User: The target is a DUF6477 family protein from Shimia, possibly just one domain of it. Its sequence: MQDILAKLDRLNRPRLLVRAAKAGATEYARDQDLRRHISHRNLPQYSEALSYLYELENTVDQQRRNGSAAYSIVKHIDLLIAMLGEAQLLRATQSF

The starting binder is a nanobody, numbered sequentially along its chain: QVQLVESGGGLVQPGGSLRLSCAASRSISSFLAVGWYRQAPGKERESVASHLRGGLIIYADSVKGRFTISRDNAKNTVYLQMNSLKPEDTAVYYCTTTEPNTFEMSWGQGTQVTVSS

In silico complex, binder last:
């Protein structure tokens, strides 16, 4: 639990991506936005979703670093939005 | 499948302006994103501007403050207003769309923009 949120706090990504993801996360809707990245009928719990998204995001970021033709900035930002949204939801369940 | 047709390219002097248009054969409100890429001779294709669903707009640092992306959903048209053009903006500009569930991109044929004295 603490592990995944701590890992997210240590992510180092270009400012353009981080700013766009933060802006997009203010309108994050789990049933619509998470399903673009996770194809399960039942969406996983927040920490499970985050762990999956974290590994997927590392793969996408490696595509960016390598200059891969498969890299999509739109996909990358949409994925970061979902990670921030799930992190916010996870933190909310840990209040108090 | 979507067809994307760009127009509005041409030759312009440095400091000039152009407005690119992209007509889509399908409702642009159905895409995750619409946007513009460009490819200069001898360089890799690069993202210029993207308009995501929900109103999020992203610009490459090299064009921020000079270029403005907009869209008209009723006309299925995406625009790129390019101001303060520089020789380094010379490229073929491509209109793009991104599918929401697959992230598959569609591309227009491109329109040439040349910025030269």
């Amino acid at each position: 639990m603490q592990d995944i949120l701590a890992k997210l706090d240590r992510l180092n990504r270009p400012r353009l991506l981080v700013r766009a993801a933060k802006a997009g996360a203010t309108e994050y809707a789990r049933d619509q936005d998470l399903r673009r990245h996770i194809s399960h009928r039942n969406l996983p719990q927040y920490s499970e979703a985050l762990s999956y998204l974290y590994e997927l995001e590392n793969t996408v970021d490696q595509q960016r670093r390598n200059g891969s033709a498969a890299y999509s900035i739109v996909k990358h930002i949409d994925l970061l939005i979902a990670m921030l949204g799930e992190a916010q939801l996870l933190r909310a369940t840990q209040s108090f | 499948q979507v067809q994307l047709v760009e127009s509005g390219g041409g030759l312009v002097q440095p400091g000039g302006s152009l407005r690119l248009s992209c007509a889509a054969s399908r409702s642009i409100s159905s895409f995750l994103a619409v946007g513009w890429y460009r490819q200069a001779p001898g360089k890799e294709r690069e993202s210029v501007a993207s308009h995501l669903r929900g109103g999020l707009i992203i610009y490459a640092d090299s064009v921020k403050g000079r270029f403005t992306i907009s869209r008209d959903n009723a006309k299925n048209t995406v625009y790129l207003q390019m101001n303060s053009l520089k020789p380094e903006d010379t490229a073929v500009y491509y209109c793009t769309t991104t599918e929401p569930n697959t992230f598959e991109m569609s591309w227009g044929q491109g329109t040439q923009v040349t910025v030269s004295s």

Where does it sit?

Advisor: On a mostly helical surface, where the target's hydrophobic L16, A20, V74 and I77 lie near its polar R36, H37, K75 and D78. All three CDR loops take part. Every structure and binding outcome here comes from computation, with nothing measured.

User: Each step edits the working design, the best so far. What do L52V in CDR2 and T98W in CDR3 do?

Advisor: Predicted binding is greatly reduced. Both original residues pack against target V74, and the variant has no reliable pose. Valine may fall short, or tryptophan may crowd the spot.

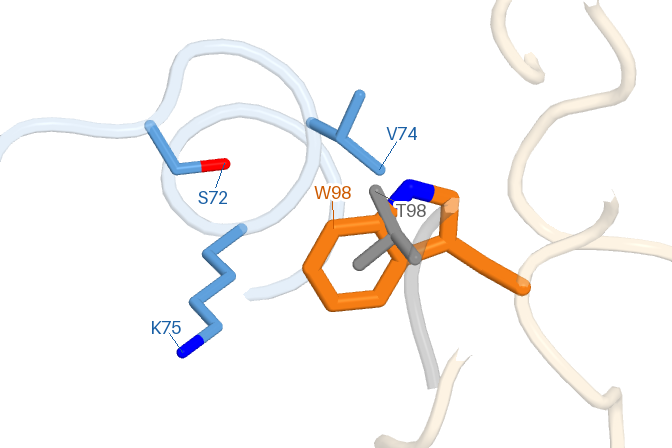
T98W near target S72, V74 and K75, with the old side chain gray, the new one orange and target residues blue. Throughout, dashed lines are the polar contacts of just the one model drawn; only those that persist from model to model count as bonds in the text.

User: What about L32A in CDR1 with S50G in CDR2?

Advisor: This is a far poorer predicted binder, with no dependable placement. Binder L32 lies against target R36 and V74, while S50 only grazes V74, so shortening the leucine plausibly costs more.

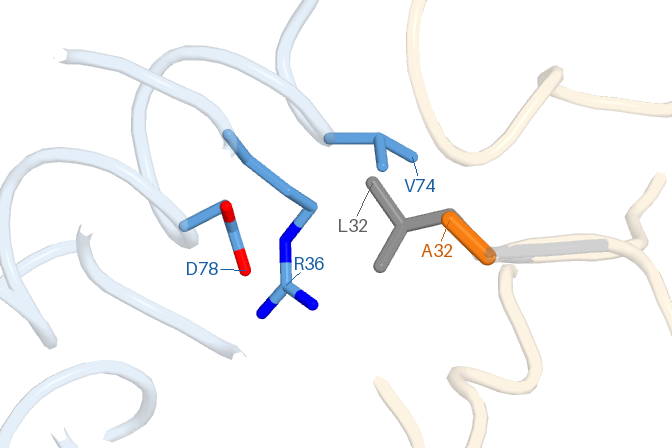
L32A laid onto the earlier pose, beside target R36, V74 and D78.

User: And L32A with F103R in CDR3?

Advisor: It underperforms badly in silico, and its position is uncertain. Binder F103 rests on target R36, H37, K75 and D78. Arginine would bring positive charge to an already basic patch, though L32A could explain the drop alone.

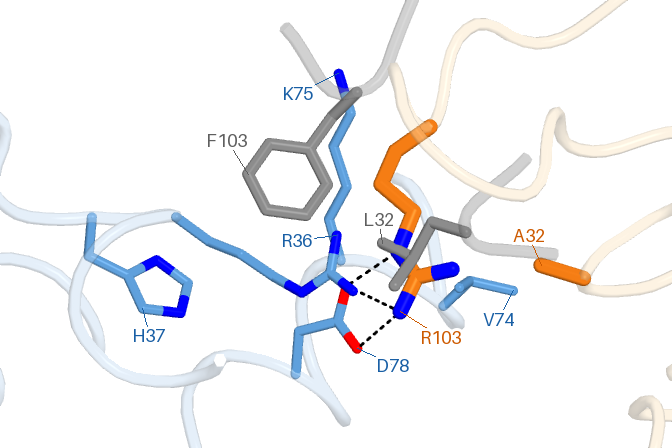
F103R and L32A with target R36, H37, V74, K75 and D78.

User: How do P100R and F103A fare, both in CDR3?

Advisor: They are predicted to weaken binding sharply, leaving no trustworthy pose. Alanine removes the ring at 103, and arginine replaces a proline that brushes target R36, perhaps adding repulsion. The starting nanobody remains the working design.

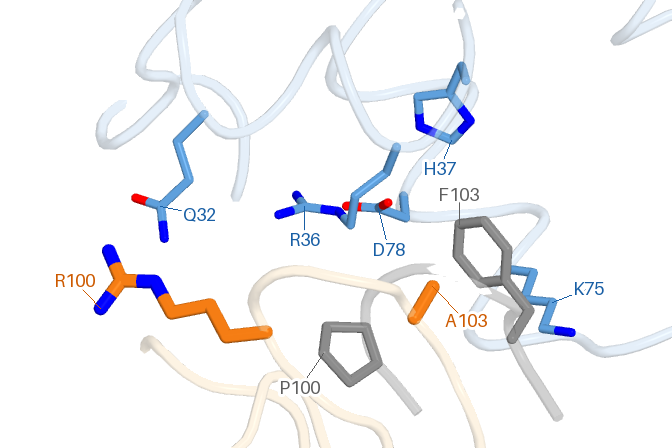
F103A and P100R near target R36, H37, K75 and D78.

User: What happens with G54R and I58V in CDR2?

Advisor: Predicted binding is improved, and both edits enter the working design. Glycine hardly reaches target E27, whereas arginine hydrogen-bonds to target Q32 and forms a salt bridge with D33, despite the like charge of R36 nearby. V58 keeps target L16 and I77, but both it and binder L56 lose their packing on A20. The new polar contacts probably drive the gain, though neither edit is tested alone.

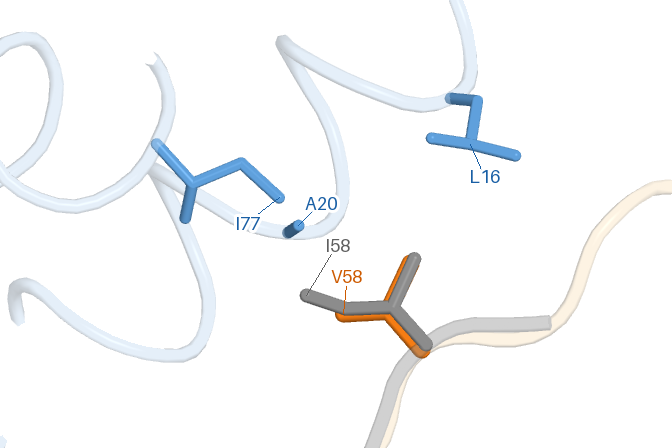
I58V beside target L16, A20 and I77.

User: What of Y59S in CDR2 with F103W?

Advisor: The pair makes a poorer predicted binder. Serine skims target L16 as tyrosine does, and tryptophan covers the same residues as phenylalanine, so the contacts don't explain the decline.

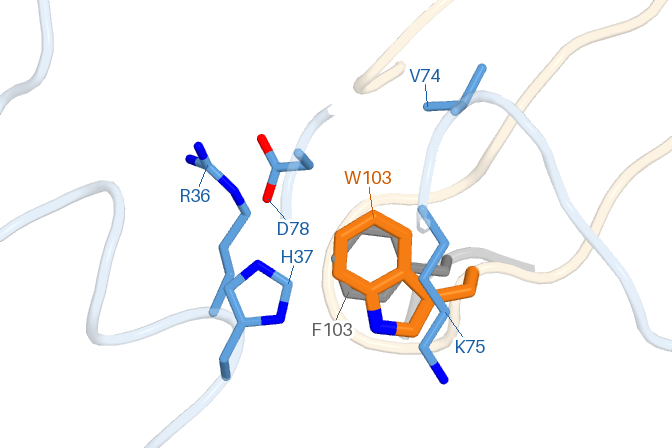
F103W among target R36, H37, K75 and D78.

User: And L56F with V58F, in CDR2?

Advisor: Predicted binding falls steeply, and no convincing arrangement emerges. Binder L56 lightly touches the target around A20, A23 and G24, and V58 sits on L16 and I77. Two rings may be too bulky against these helices.

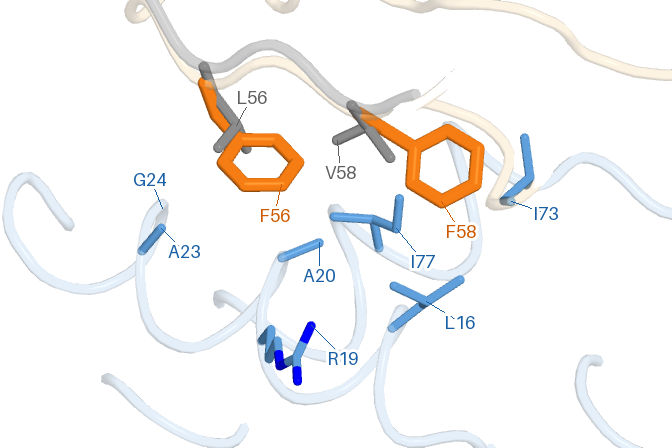
L56F and V58F facing target L16, A20, A23, G24 and I77.

User: What do P100M and F103Y give?

Advisor: Predicted binding is essentially unchanged, so the working design stays. Methionine packs on target R36, and tyrosine keeps the ring's contacts while hydrogen-bonding to target H37 and D78. Binder R54 is no longer close to R36, but L32 also loses its packing there. Gains and losses may cancel.

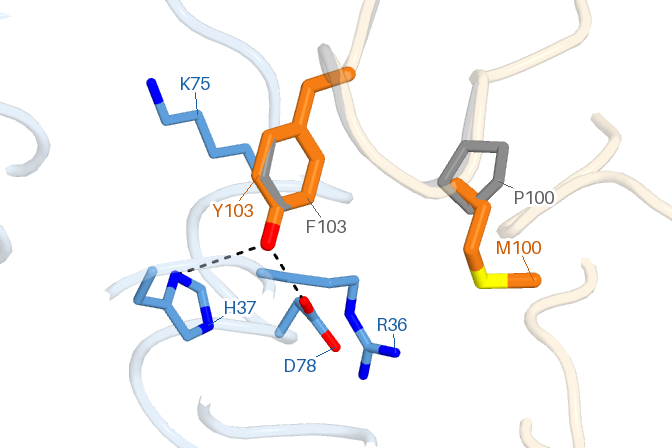
F103Y and P100M with target R36, H37, K75 and D78.

User: How about L52F with P100Y?

Advisor: This variant outperforms the working design in silico and replaces it. F52 keeps leucine's contact with target V74 and extends to I77, covering more hydrophobic surface. Y100 hydrogen-bonds to target R36, which proline barely reaches, and binder R54 no longer sits near that like charge. Either edit, or both, could be responsible.

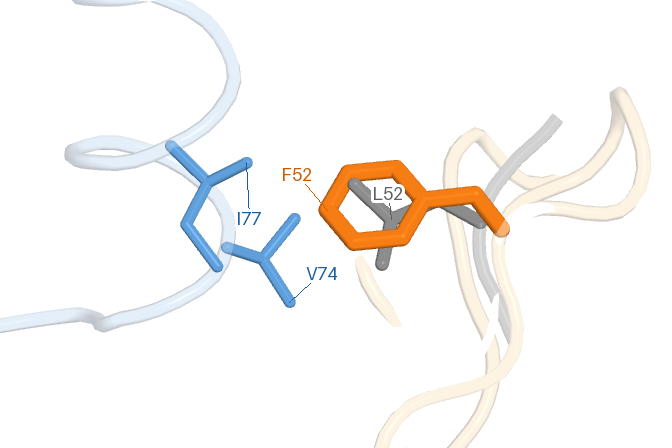
L52F against target V74 and I77.

User: What comes of R54K and T98K?

Advisor: Predicted binding is much reduced, with no credible pose. Binder R54 now engages the backbone of target E27 as well as Q32 and D33, a network that lysine's single amino group would struggle to reproduce. K98 would also put a charge where threonine meets hydrophobic target V74.

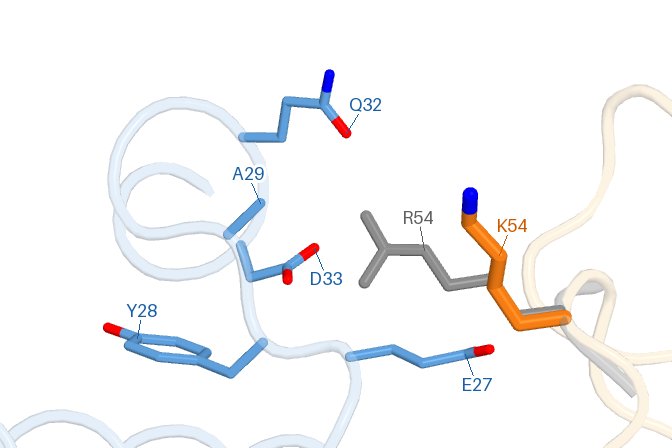
R54K laid onto the earlier pose, near target E27, Q32 and D33.

User: And L32F with F103Y?

Advisor: Together they are predicted to weaken binding. F32 retains leucine's contacts with target R36, V74 and D78, and Y103 adds a hydrogen bond to D78, but binder R54 ends up near target R36 again. Since F103Y also appears in a neutral pair, the larger residue at 32 is the likelier cause, though the background differs.

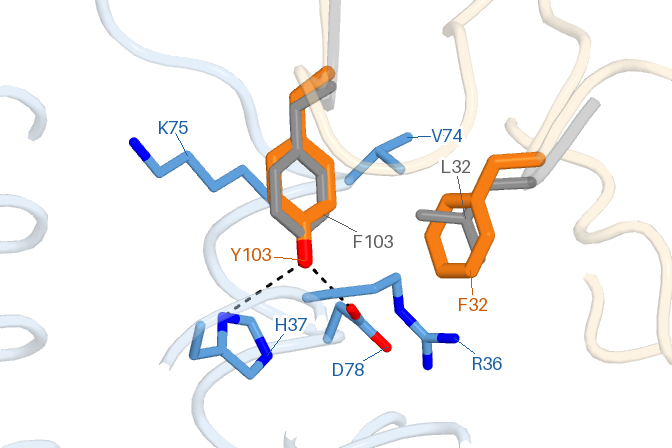
F103Y and L32F beside target R36, H37, V74, K75 and D78.

User: What about L32Y with T98E?

Advisor: It is a much poorer predicted binder and cannot be placed with confidence. Both original residues touch target V74. Tyrosine may crowd that area, and glutamate may pay a price for burying its charge.

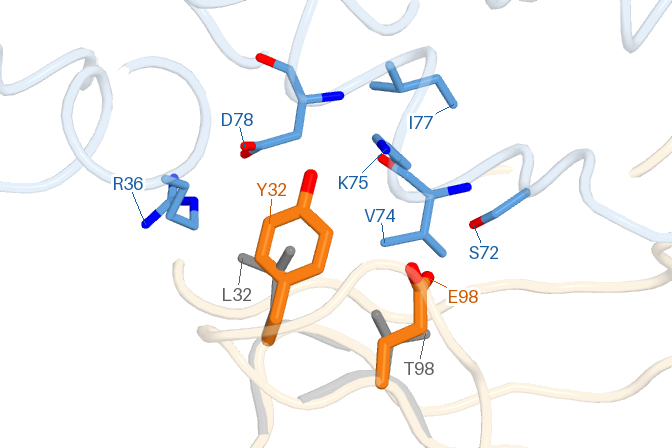
L32Y and T98E laid onto the earlier pose, near target R36, V74, K75 and D78.

User: How do L56T and Y100R do?

Advisor: They underperform by a wide margin in silico. In the working design L56 packs on target A20, which threonine only grazes. R100 trades the hydrogen bond to target R36 for a likely repulsion, and binder L32 loses its hold on R36 too.

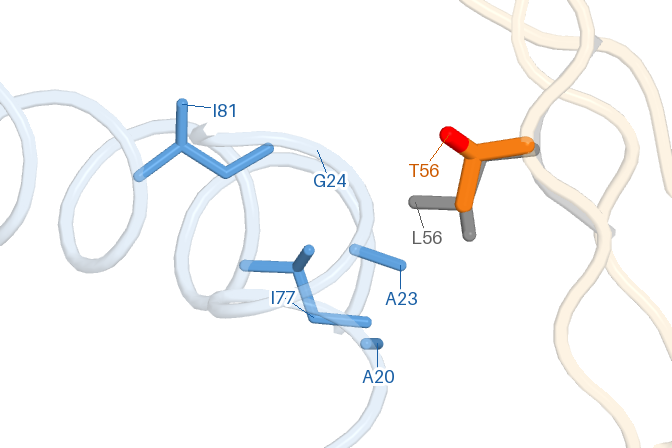
L56T near target A20, A23 and G24.

User: And L56I with Y100L?

Advisor: Predicted binding is reduced. Isoleucine shifts the contact from target A20 to G24. L100 packs against target R36 without a hydrogen bond, and binder L32 again slips off R36. Keeping these side chains hydrophobic appears insufficient.

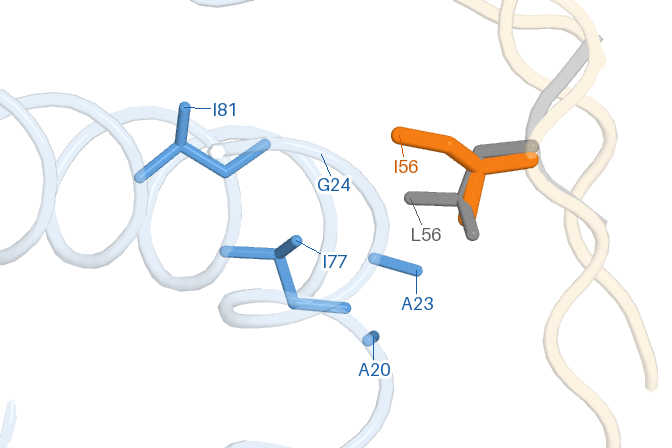
L56I beside target A20, A23 and G24.

User: What do A33G in CDR1 and Y100F do?

Advisor: The variant underperforms in silico. Glycine gives up most of alanine's contact with target V74, and F100 lies on R36 without the hydroxyl that bonds to it. Elsewhere, binder Y37 hydrogen-bonds to the backbone of target I73, and T98 and M105 engage target S72. These gains apparently fail to compensate, as binder R54 also loses its bond to target Q32 and F103 its packing on D78.

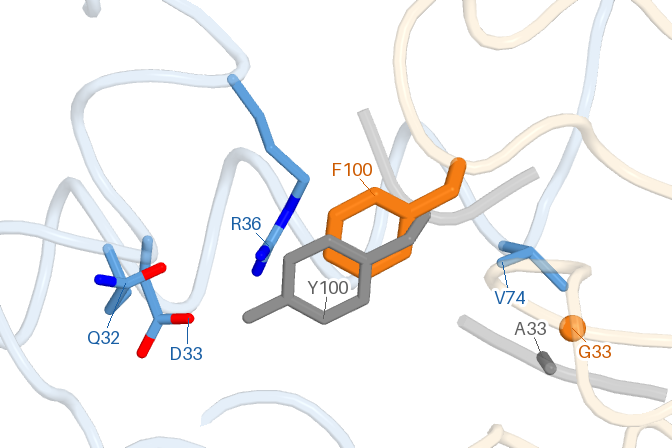
Y100F and A33G with target Q32, D33, R36 and V74.

User: What about L32I with Y100V?

Advisor: This makes a poorer predicted binder. Isoleucine keeps target R36 and D78 but loses V74, suggesting that leucine's shape matters. Valine packs on R36 and cannot supply tyrosine's hydrogen bond.

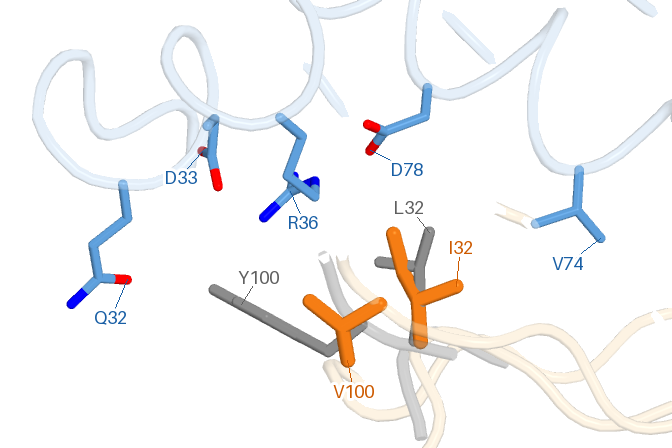
L32I and Y100V near target R36, V74 and D78.

User: And R54N with L56G?

Advisor: Predicted binding is heavily reduced. The short, neutral asparagine loses the bonds to target E27, Q32 and D33 and merely brushes G24, E27 and I81. Glycine gives up target A20 and finds no steady partner, so CDR2 loses both polar and hydrophobic contacts.

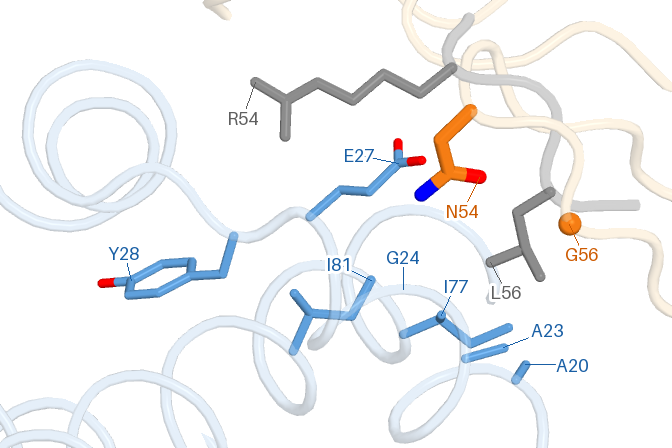
R54N and L56G near target A20, G24, E27 and I81.

User: What happens with L32K and F103L?

Advisor: They are predicted to weaken binding greatly. K32 forms a salt bridge with target D78, but loses V74 and sits near the positive R36. L103 keeps target R36 and K75 while losing H37 and D78. The salt bridge seems unable to offset the lost packing and the repulsion.

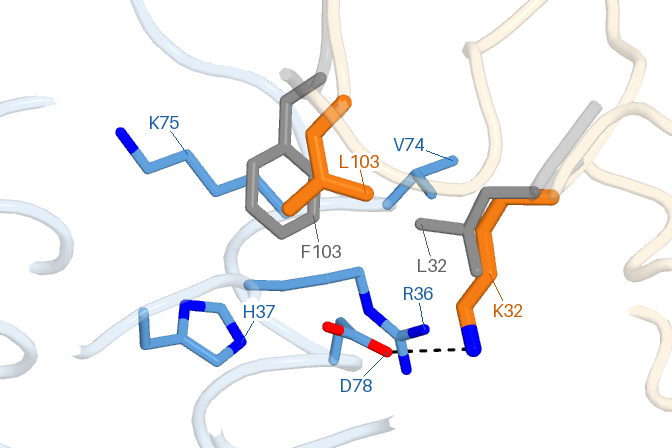
F103L and L32K among target R36, H37, V74, K75 and D78.

User: Which design is best overall?

Advisor: The one carrying L52F, G54R, I58V and P100Y. It is a far better predicted binder than the start, with a confidently modelled interface. Its sequence: QVQLVESGGGLVQPGGSLRLSCAASRSISSFLAVGWYRQAPGKERESVASHFRRGLIVYADSVKGRFTISRDNAKNTVYLQMNSLKPEDTAVYYCTTTEYNTFEMSWGQGTQVTVSS

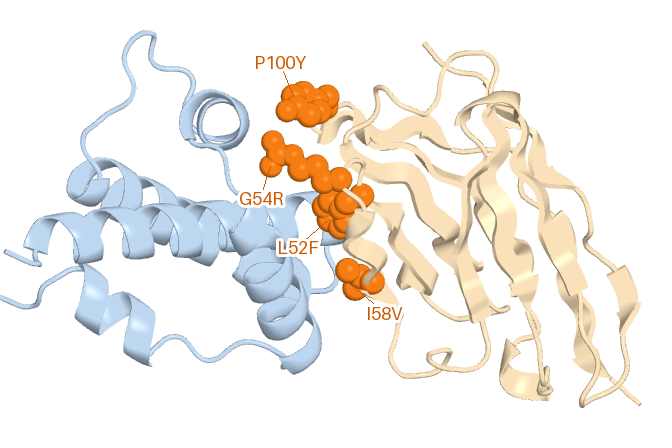
The whole final complex, with the target pale blue, the binder pale orange and side chains that differ from the start as orange spheres.

User: What does this target want from a binder?

Advisor: Edits come in pairs, so preferences at single positions are inferences. The predictions favor closely fitted, uncharged side chains around target V74: binder L32, A33, F52 and T98, with F52 also reaching I77. Beside them, they favor moderate aliphatic residues, L56 on target A20 and V58 on L16, A20 and I77.

On the polar side, they favor arginine at 54 for target D33, Q32 and the E27 backbone, and tyrosine at 100 to hydrogen-bond with target R36. Position 103 suits a phenylalanine ring across target R36, H37, K75 and D78, with tyrosine possibly tolerated.

They disfavor positive charge at 32, 100 or 103 near target R36, charge or bulk at 98, paired rings at 56 and 58, and trimming the side chains that cover target V74 and A20. An added hydrogen bond or salt bridge offers no assured gain in predicted binding when packing is lost along with it.